Engineer: The target is a transcriptional regulator from Lactobacillus, possibly just one domain of it: MSKIQEFIRDDIRKNPELKEQYEQVNLNLDASILVREMREDLGMTQKEFAKFVGKPQSTIGRIEAGSMNVSIGLINEIANAAHREVKLVLV

The starting design is an 82-residue minibinder: IKLERPNNEELSESKRKTRGEKILQRFLQIFARRIKNPKLNPGERIQLLLLAQKAKDLLSDGEFPPNKKQRRKLEKIIDFVL

Modelled complex:
């Protein structure tokens, strides 16, 4: 087990309520990475991409910073505008 | 929940980095900016720890191992957080 995994495990052991927060932040980071990937594949700045997908620049910025719980509807709108398809997979 | 690219058939005039290298580069950019913050609230610390974990996973022998320079820089940053 890595030092990081041990630290997170111990943090949750001390504060069990953090488990849900760790899980939610992890999802927000995954969404951040995917949105940035779509934008960079198009060669756009955040400002250009926001205009392209019809959303405020501040919304794109918050998503890419990993600080926002992105709804399924919002991620679908962004992906469709970037000519990408959303698939939901349960693991 | 996963997002997948359905098609990527276009040739790029410049070489594209692999998805793993893009993730690592993004992590290093975010990490460098956040290290300069003298106070981290609990939510920011959780985000940094998870980013460090994602970067550490990329260092394990996967499809996109970082080069020697990226690995060294990443390991120094992880040590700083822990």
């Amino acid at each position: 087990m890595s030092k990081i995994q041990e630290f997170i495990r111990d943090d949750i052991r001390k504060n069990p309520e953090l488990k849900e927060q760790y899980e939610q932040v992890n999802l927000n980071l995954d969404a951040s990475i995917l949105v940035r990937e779509m934008r960079e594949d198009l060669g756009m700045t955040q400002k250009e991409f926001a205009k392209f997908v019809g959303k405020p620049q501040s919304t794109i910025g918050r998503i890419e910073a990993g600080s926002m719980n992105v709804s399924i509807g919002l991620i679908n709108e962004i992906a469709n505008a970037a000519h990408r398809e959303v698939k939901l997979v349960l693991v | 929940i996963k997002l997948e690219r359905p098609n990527n058939e276009e040739l790029s005039e410049s070489k594209r980095k692999t998805r793993g290298e893009k993730i690592l580069q993004r992590f290093l950019q975010i990490f460098a900016r956040r290290i300069k913050n003298p106070k981290l609230n609990p939510g920011e610390r959780i985000q940094l720890l998870l980013l460090a974990q994602k970067a550490k996973d990329l260092l394990s022998d996967g499809e996109f191992p970082p080069n020697k320079k990226q690995r060294r820089k990443l390991e120094k940053i992880i040590d700083f957080v822990l």

How does it sit?

Analyst: All structures and binding outcomes here are computer predictions, not measurements. The binder's second helix lies along target F7, Y22, V25 and L29, with its K54 pairing with target D30. Its first helix meets target I33 and E37, its N-terminal loop reaches target L88, and its C-terminus rests on target I4.

Engineer: Round one changes L to E at position 3, K to R at position 56 and L to V at position 82. How would binding shift?

Analyst: It would probably stay about level, so the start remains the current lead. E3 gives up target L34 and I75, R56 gains target S2, and the shorter V82 loses target F7. These effects may be small or may cancel.

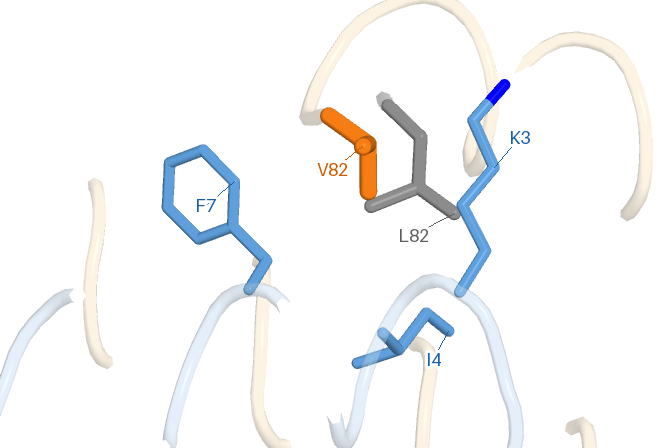
L to V at position 82 near target K3, I4 and F7, with the old side chain gray, the new orange and target residues blue. Throughout, dashed lines are the polar contacts of just the one model drawn; the text counts only contacts that most of the models share.

Engineer: With L to K at position 49, is the variant going to bind worse?

Analyst: No, it is predicted to bind better and becomes the current lead. Leucine in this second-helix position touches target F7. Lysine keeps that, adds target I8 and Y22, and forms a salt bridge with target D11. Its hydrocarbon stem and charged tip seem to suit a greasy patch edged by an acid.

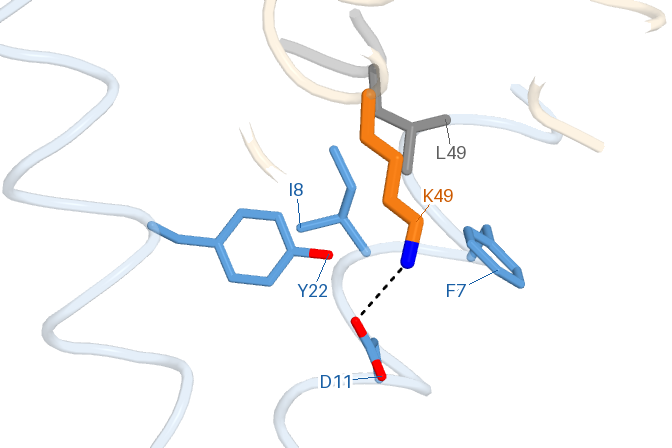
L to K at position 49, with target F7, I8, D11 and Y22.

Engineer: Should I to S at position 46 count as a gain of binding?

Analyst: No, a large loss is predicted, with no reliable placement of the binder. Isoleucine lies against target Q21, Y22 and V25, a surface that small, polar serine probably cannot cover.

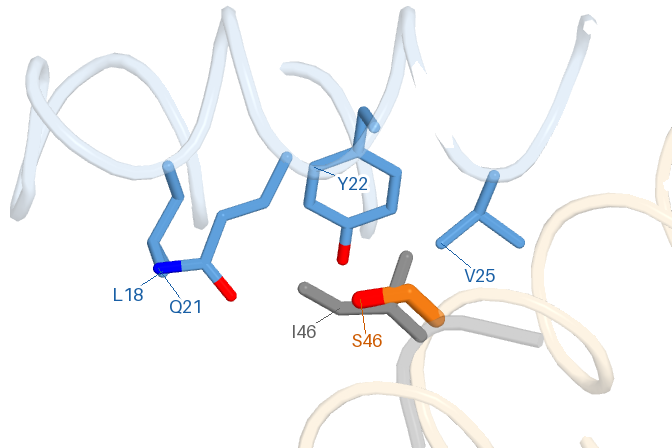
I to S at position 46, overlaid on the earlier pose, with target Q21, Y22 and V25.

Engineer: What would K to Q at position 49 do to binding?

Analyst: It would likely weaken. Glutamine still touches target F7 and I8 and hydrogen-bonds to target Y22, but cannot form the salt bridge. The binder shifts, and although its R45 picks up target D11, that apparently falls short.

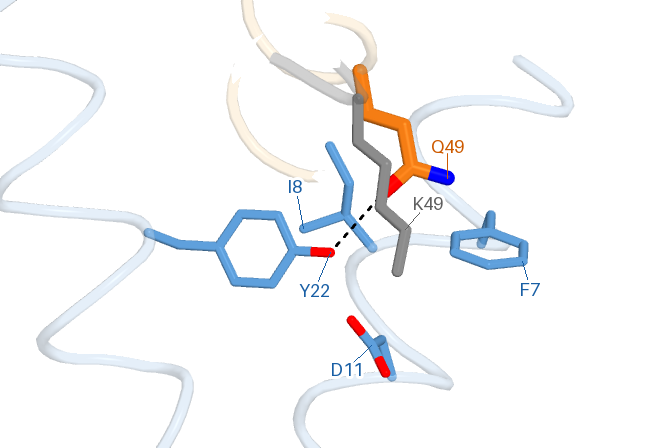
K to Q at position 49, with target F7, I8, D11 and Y22.

Engineer: Does E to V at position 4 make binding worse?

Analyst: Yes, it is expected to. In the N-terminal loop, glutamate only grazes the target, while valine settles against target K87. Binder I1 and Q53 lose contacts, but the cause is unclear.

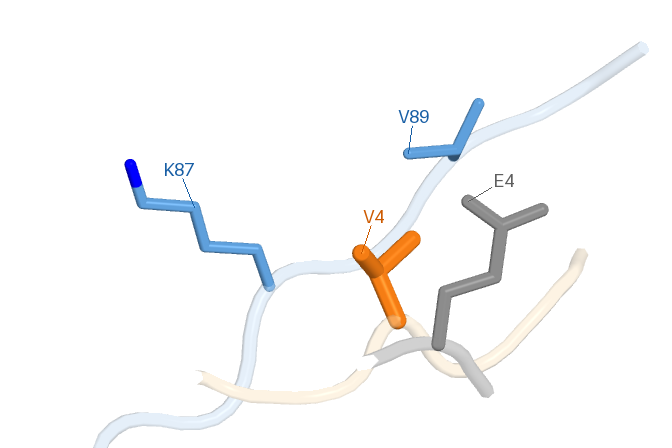
E to V at position 4, with target K87 and V89.

Engineer: Is I to D at position 30 a gain?

Analyst: No, predicted binding falls sharply, and the docking becomes uncertain. This first-helix isoleucine rests on target A65. Aspartate probably pays for putting a negative charge there, near target E64.

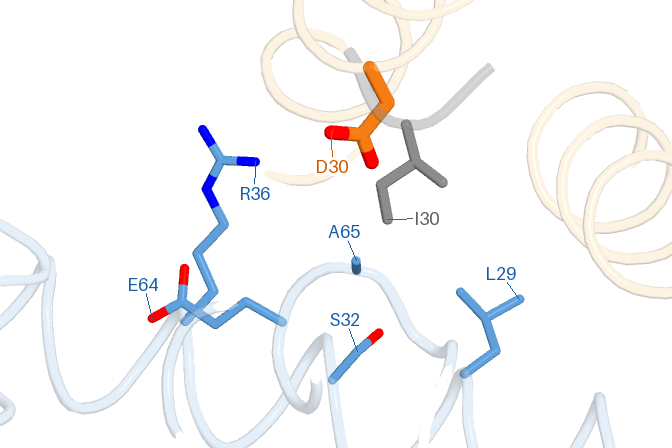
I to D at position 30, with target L29, E64 and A65.

Engineer: How would binding respond to L to M at position 50?

Analyst: It would probably strengthen, making this the current lead. Methionine keeps leucine's contacts with target Y22, V25 and N26 and extends to target L29. A longer, flexible hydrophobic chain seems to fit this stretch of helix better.

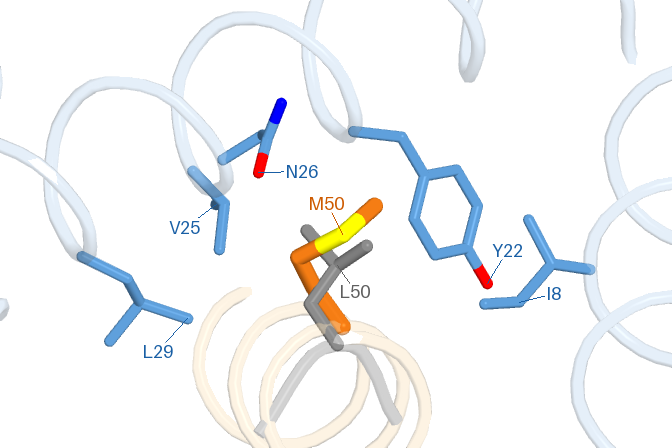
L to M at position 50, with target Y22, V25, N26 and L29.

Engineer: Take R to Y at position 34, M to S at position 50 and K to H at position 54. Is binding worse?

Analyst: Yes, far worse by prediction, with no dependable pose. R34 only brushes the target, but serine likely forfeits methionine's packing, and histidine is ill suited to replace lysine's bonds to target N26 and D30. No single edit can be blamed.

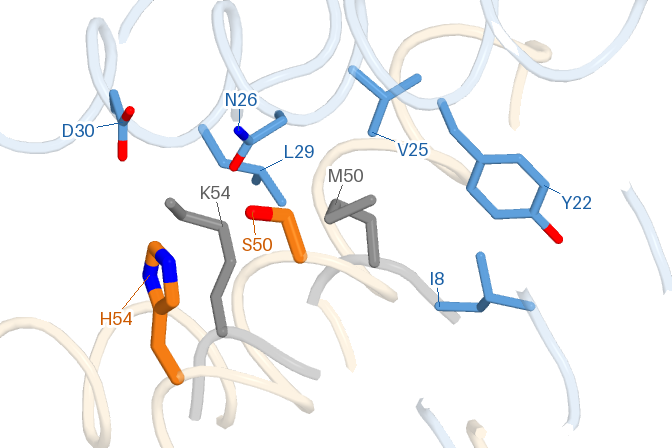
M to S at position 50 and K to H at position 54, overlaid on the earlier pose, with target Y22, N26, L29 and D30.

Engineer: Would K to F at position 49 gain binding?

Analyst: No, it is predicted to lose a great deal. The ring touches target F7, I8 and Y22 as lysine does, but cannot pair with target D11, which binder R45 takes over. Leucine and glutamine also lack the charge, so bulk may add to the cost.

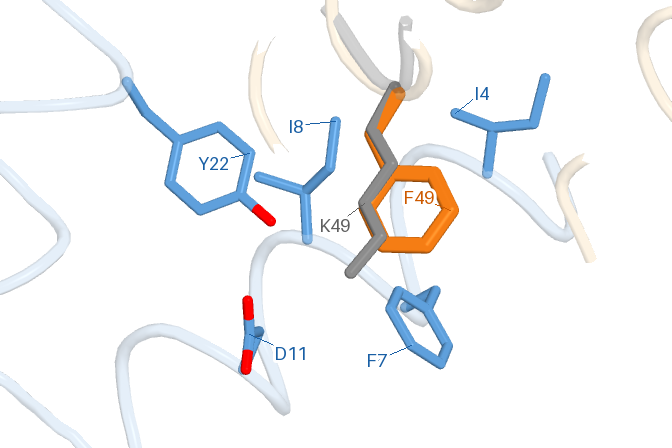
K to F at position 49, with target F7, I8, D11 and Y22.

Engineer: Where does E to M at position 4 take binding?

Analyst: It would likely weaken greatly. Glutamate skims target L34 in the current lead, methionine skims target E85, and binder L3 leaves target L27. Such faint contacts do not explain the drop.

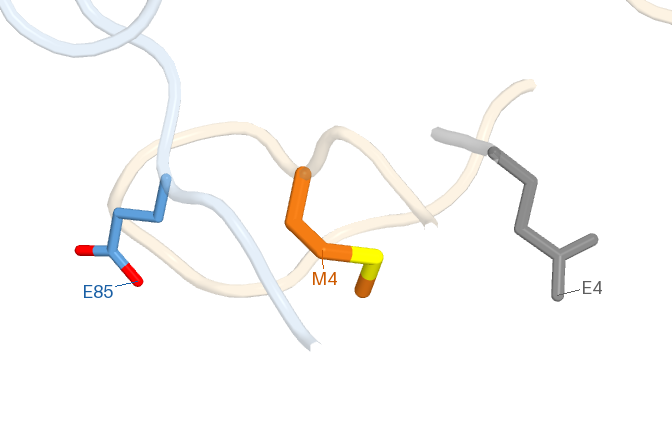
E to M at position 4 near target E85, with the old binder overlaid on the new pose.

Engineer: Will R to P at position 5 bind worse?

Analyst: Yes, according to the prediction. This loop arginine forms a salt bridge with target D41, despite target R84 nearby. Proline merely brushes target L34, so the lost charge pair is a plausible cause, as is a stiffer backbone.

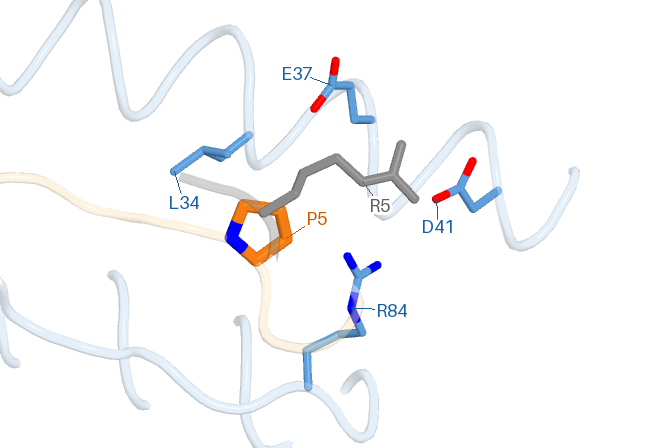
R to P at position 5, with target L34, D41 and R84.

Engineer: Together, are E to D at position 9, K to R at position 22 and I to M at position 30 a gain?

Analyst: Yes, a predicted gain, and all three enter the current lead. Positions 9 and 22 have no lasting target contact before or after. Methionine trades isoleucine's packing on target A65 for light touches across target L29, S32, I33, E64 and A65. The contacts do not reveal which edit helps.

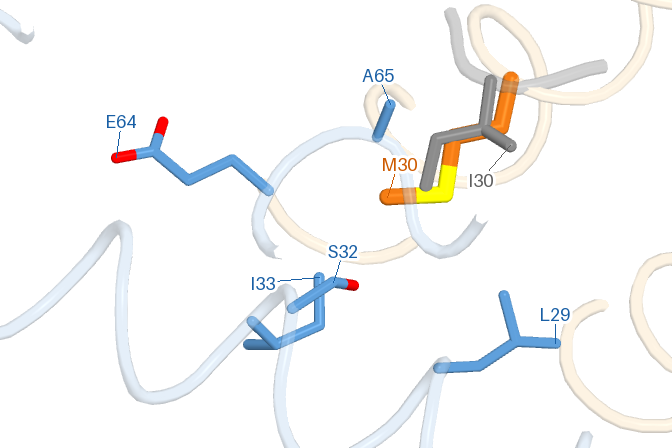
I to M at position 30, with target L29, S32, I33, E64 and A65.

Engineer: How would binding move with R to F at position 26, K to N at position 49 and K to V at position 56?

Analyst: It would likely weaken. F26 finds target L29 and A65 but loses arginine's hydrogen bond to the target E64 backbone. N49 hydrogen-bonds to target Y22 but loses target F7 and D11, and V56 lets go of target S2. Any of these could contribute.

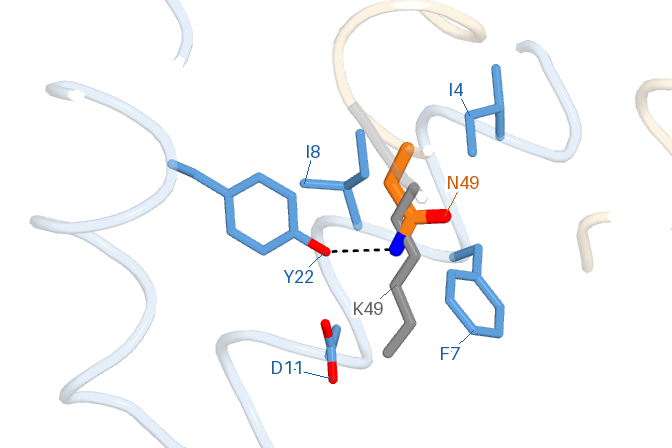
K to N at position 49, with target F7, I8, D11 and Y22.

Engineer: Is binding worse with I to V at position 23, K to F at position 49 and M to S at position 50?

Analyst: Yes, the modelled loss is large, and no pose is trustworthy. Valine offers target I33 less surface, and serine likely strips packing from target Y22 and L29. The phenylalanine is costly even alone, so the others' share is unknown.

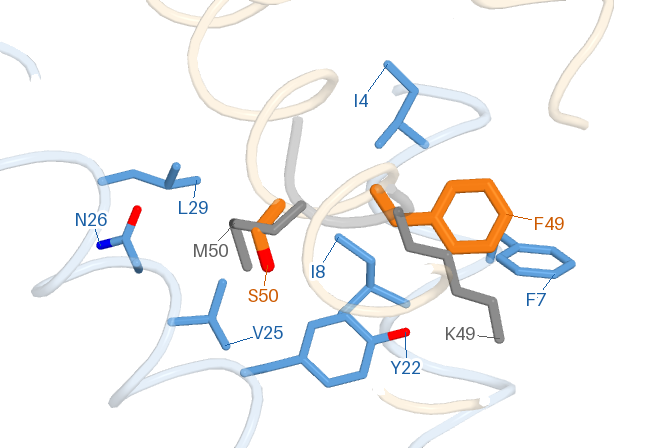
K to F at position 49 and M to S at position 50, with target F7, Y22, V25 and L29.

Engineer: On this current lead, is K to F at position 49 alone a gain?

Analyst: No, predicted binding again drops steeply, now without a reliable pose. As before, a rigid, uncharged ring seems a poor substitute for lysine's reach to target D11.

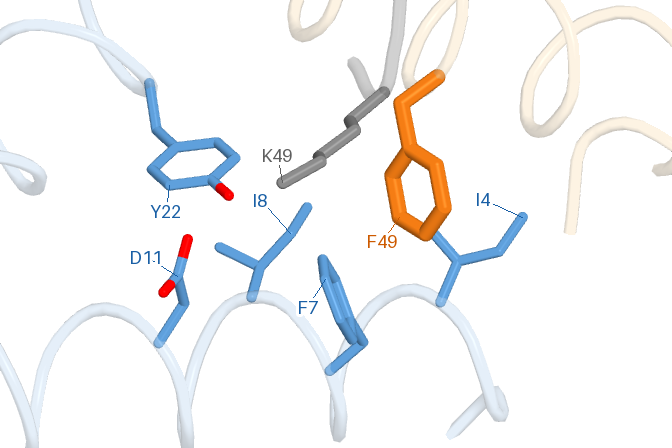
K to F at position 49, with target F7, I8, D11 and Y22.

Engineer: How would D to E at position 79 affect binding?

Analyst: It would probably stay much the same, so the current lead stands. This third-helix position keeps its charge, and neither side chain steadily touches the target.

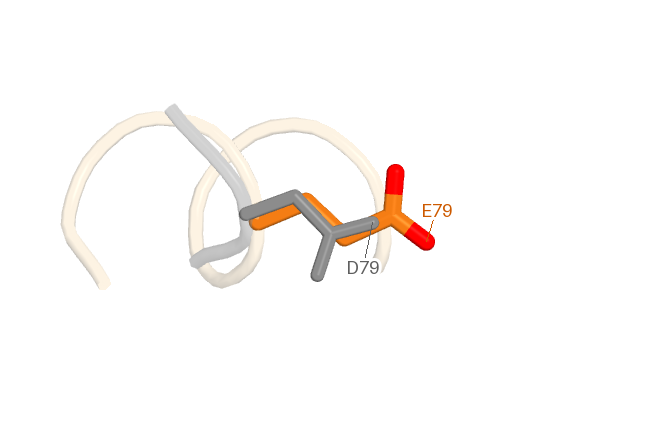
D to E at position 79, with no target residue close enough to draw.

Engineer: Does L to F at position 51 bind worse?

Analyst: Yes, much worse in the prediction, which no longer places the binder with confidence. Leucine sits against target L29. Phenylalanine is also hydrophobic, so its size or shape is the likelier problem.

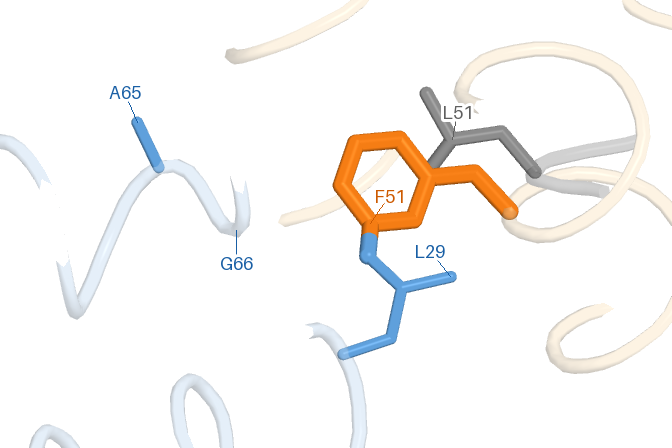
L to F at position 51, with target L29, A65 and G66.

Engineer: Should R to L at position 26 be considered a gain?

Analyst: No, a heavy loss is expected. Arginine lies along target I33 and R36, despite the like charge, and hydrogen-bonds to the target E64 backbone. Leucine reaches only target A65, and binder F27 and R34 lose contacts too. Arginine's length and polar tip probably help seat the first helix.

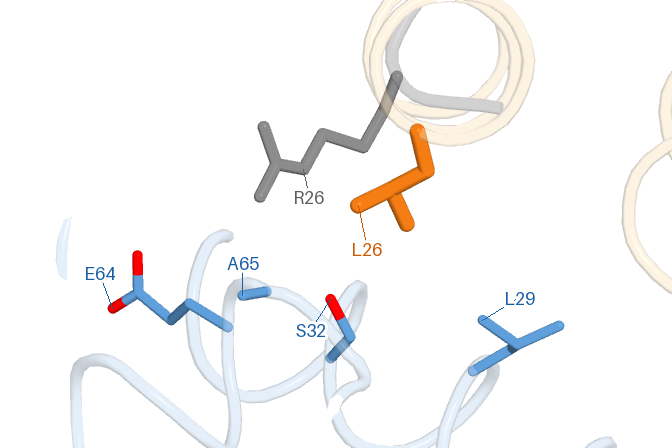
R to L at position 26 near target L29, E64 and A65, with the old binder overlaid on the new pose.

Engineer: Which design is best overall?

Analyst: The one from round twelve, carrying D9, R22, M30, K49 and M50. It is predicted to bind far better than the start, with a confidently modelled interface: IKLERPNNDELSESKRKTRGERILQRFLQMFARRIKNPKLNPGERIQLKMLAQKAKDLLSDGEFPPNKKQRRKLEKIIDFVL

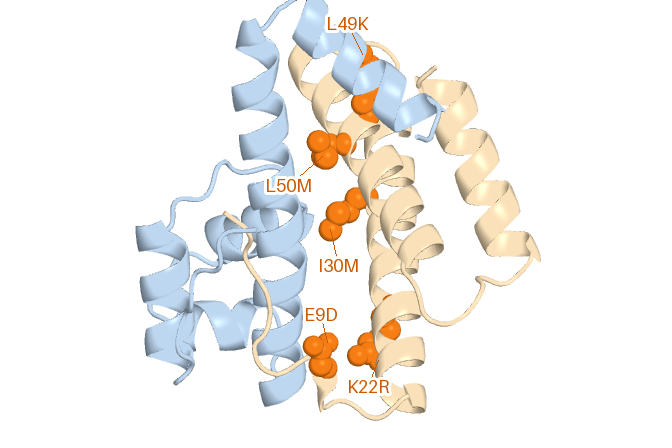
The final complex, target pale blue and binder pale orange, with side chains that differ from the start as orange spheres.

Engineer: What does this target want from a binder?

Analyst: The predictions favor a second helix with aliphatic side chains, I46, M50 and L51, covering target Y22, V25 and L29. Beside them, lysine at 49 spans the hydrophobic patch to target D11. Binder K54 pairs with target D30, though it is never edited alone. Arginine is favored at 5, for target D41, and at 26, for the target E64 backbone. Position 30 accepts isoleucine or methionine.

The predictions argue against serine at 46, aspartate at 30, phenylalanine at 49 or 51, and removing the positive charge at 5, 26 or 49. They also prefer glutamate at 4 to valine or methionine, for reasons the contacts leave open.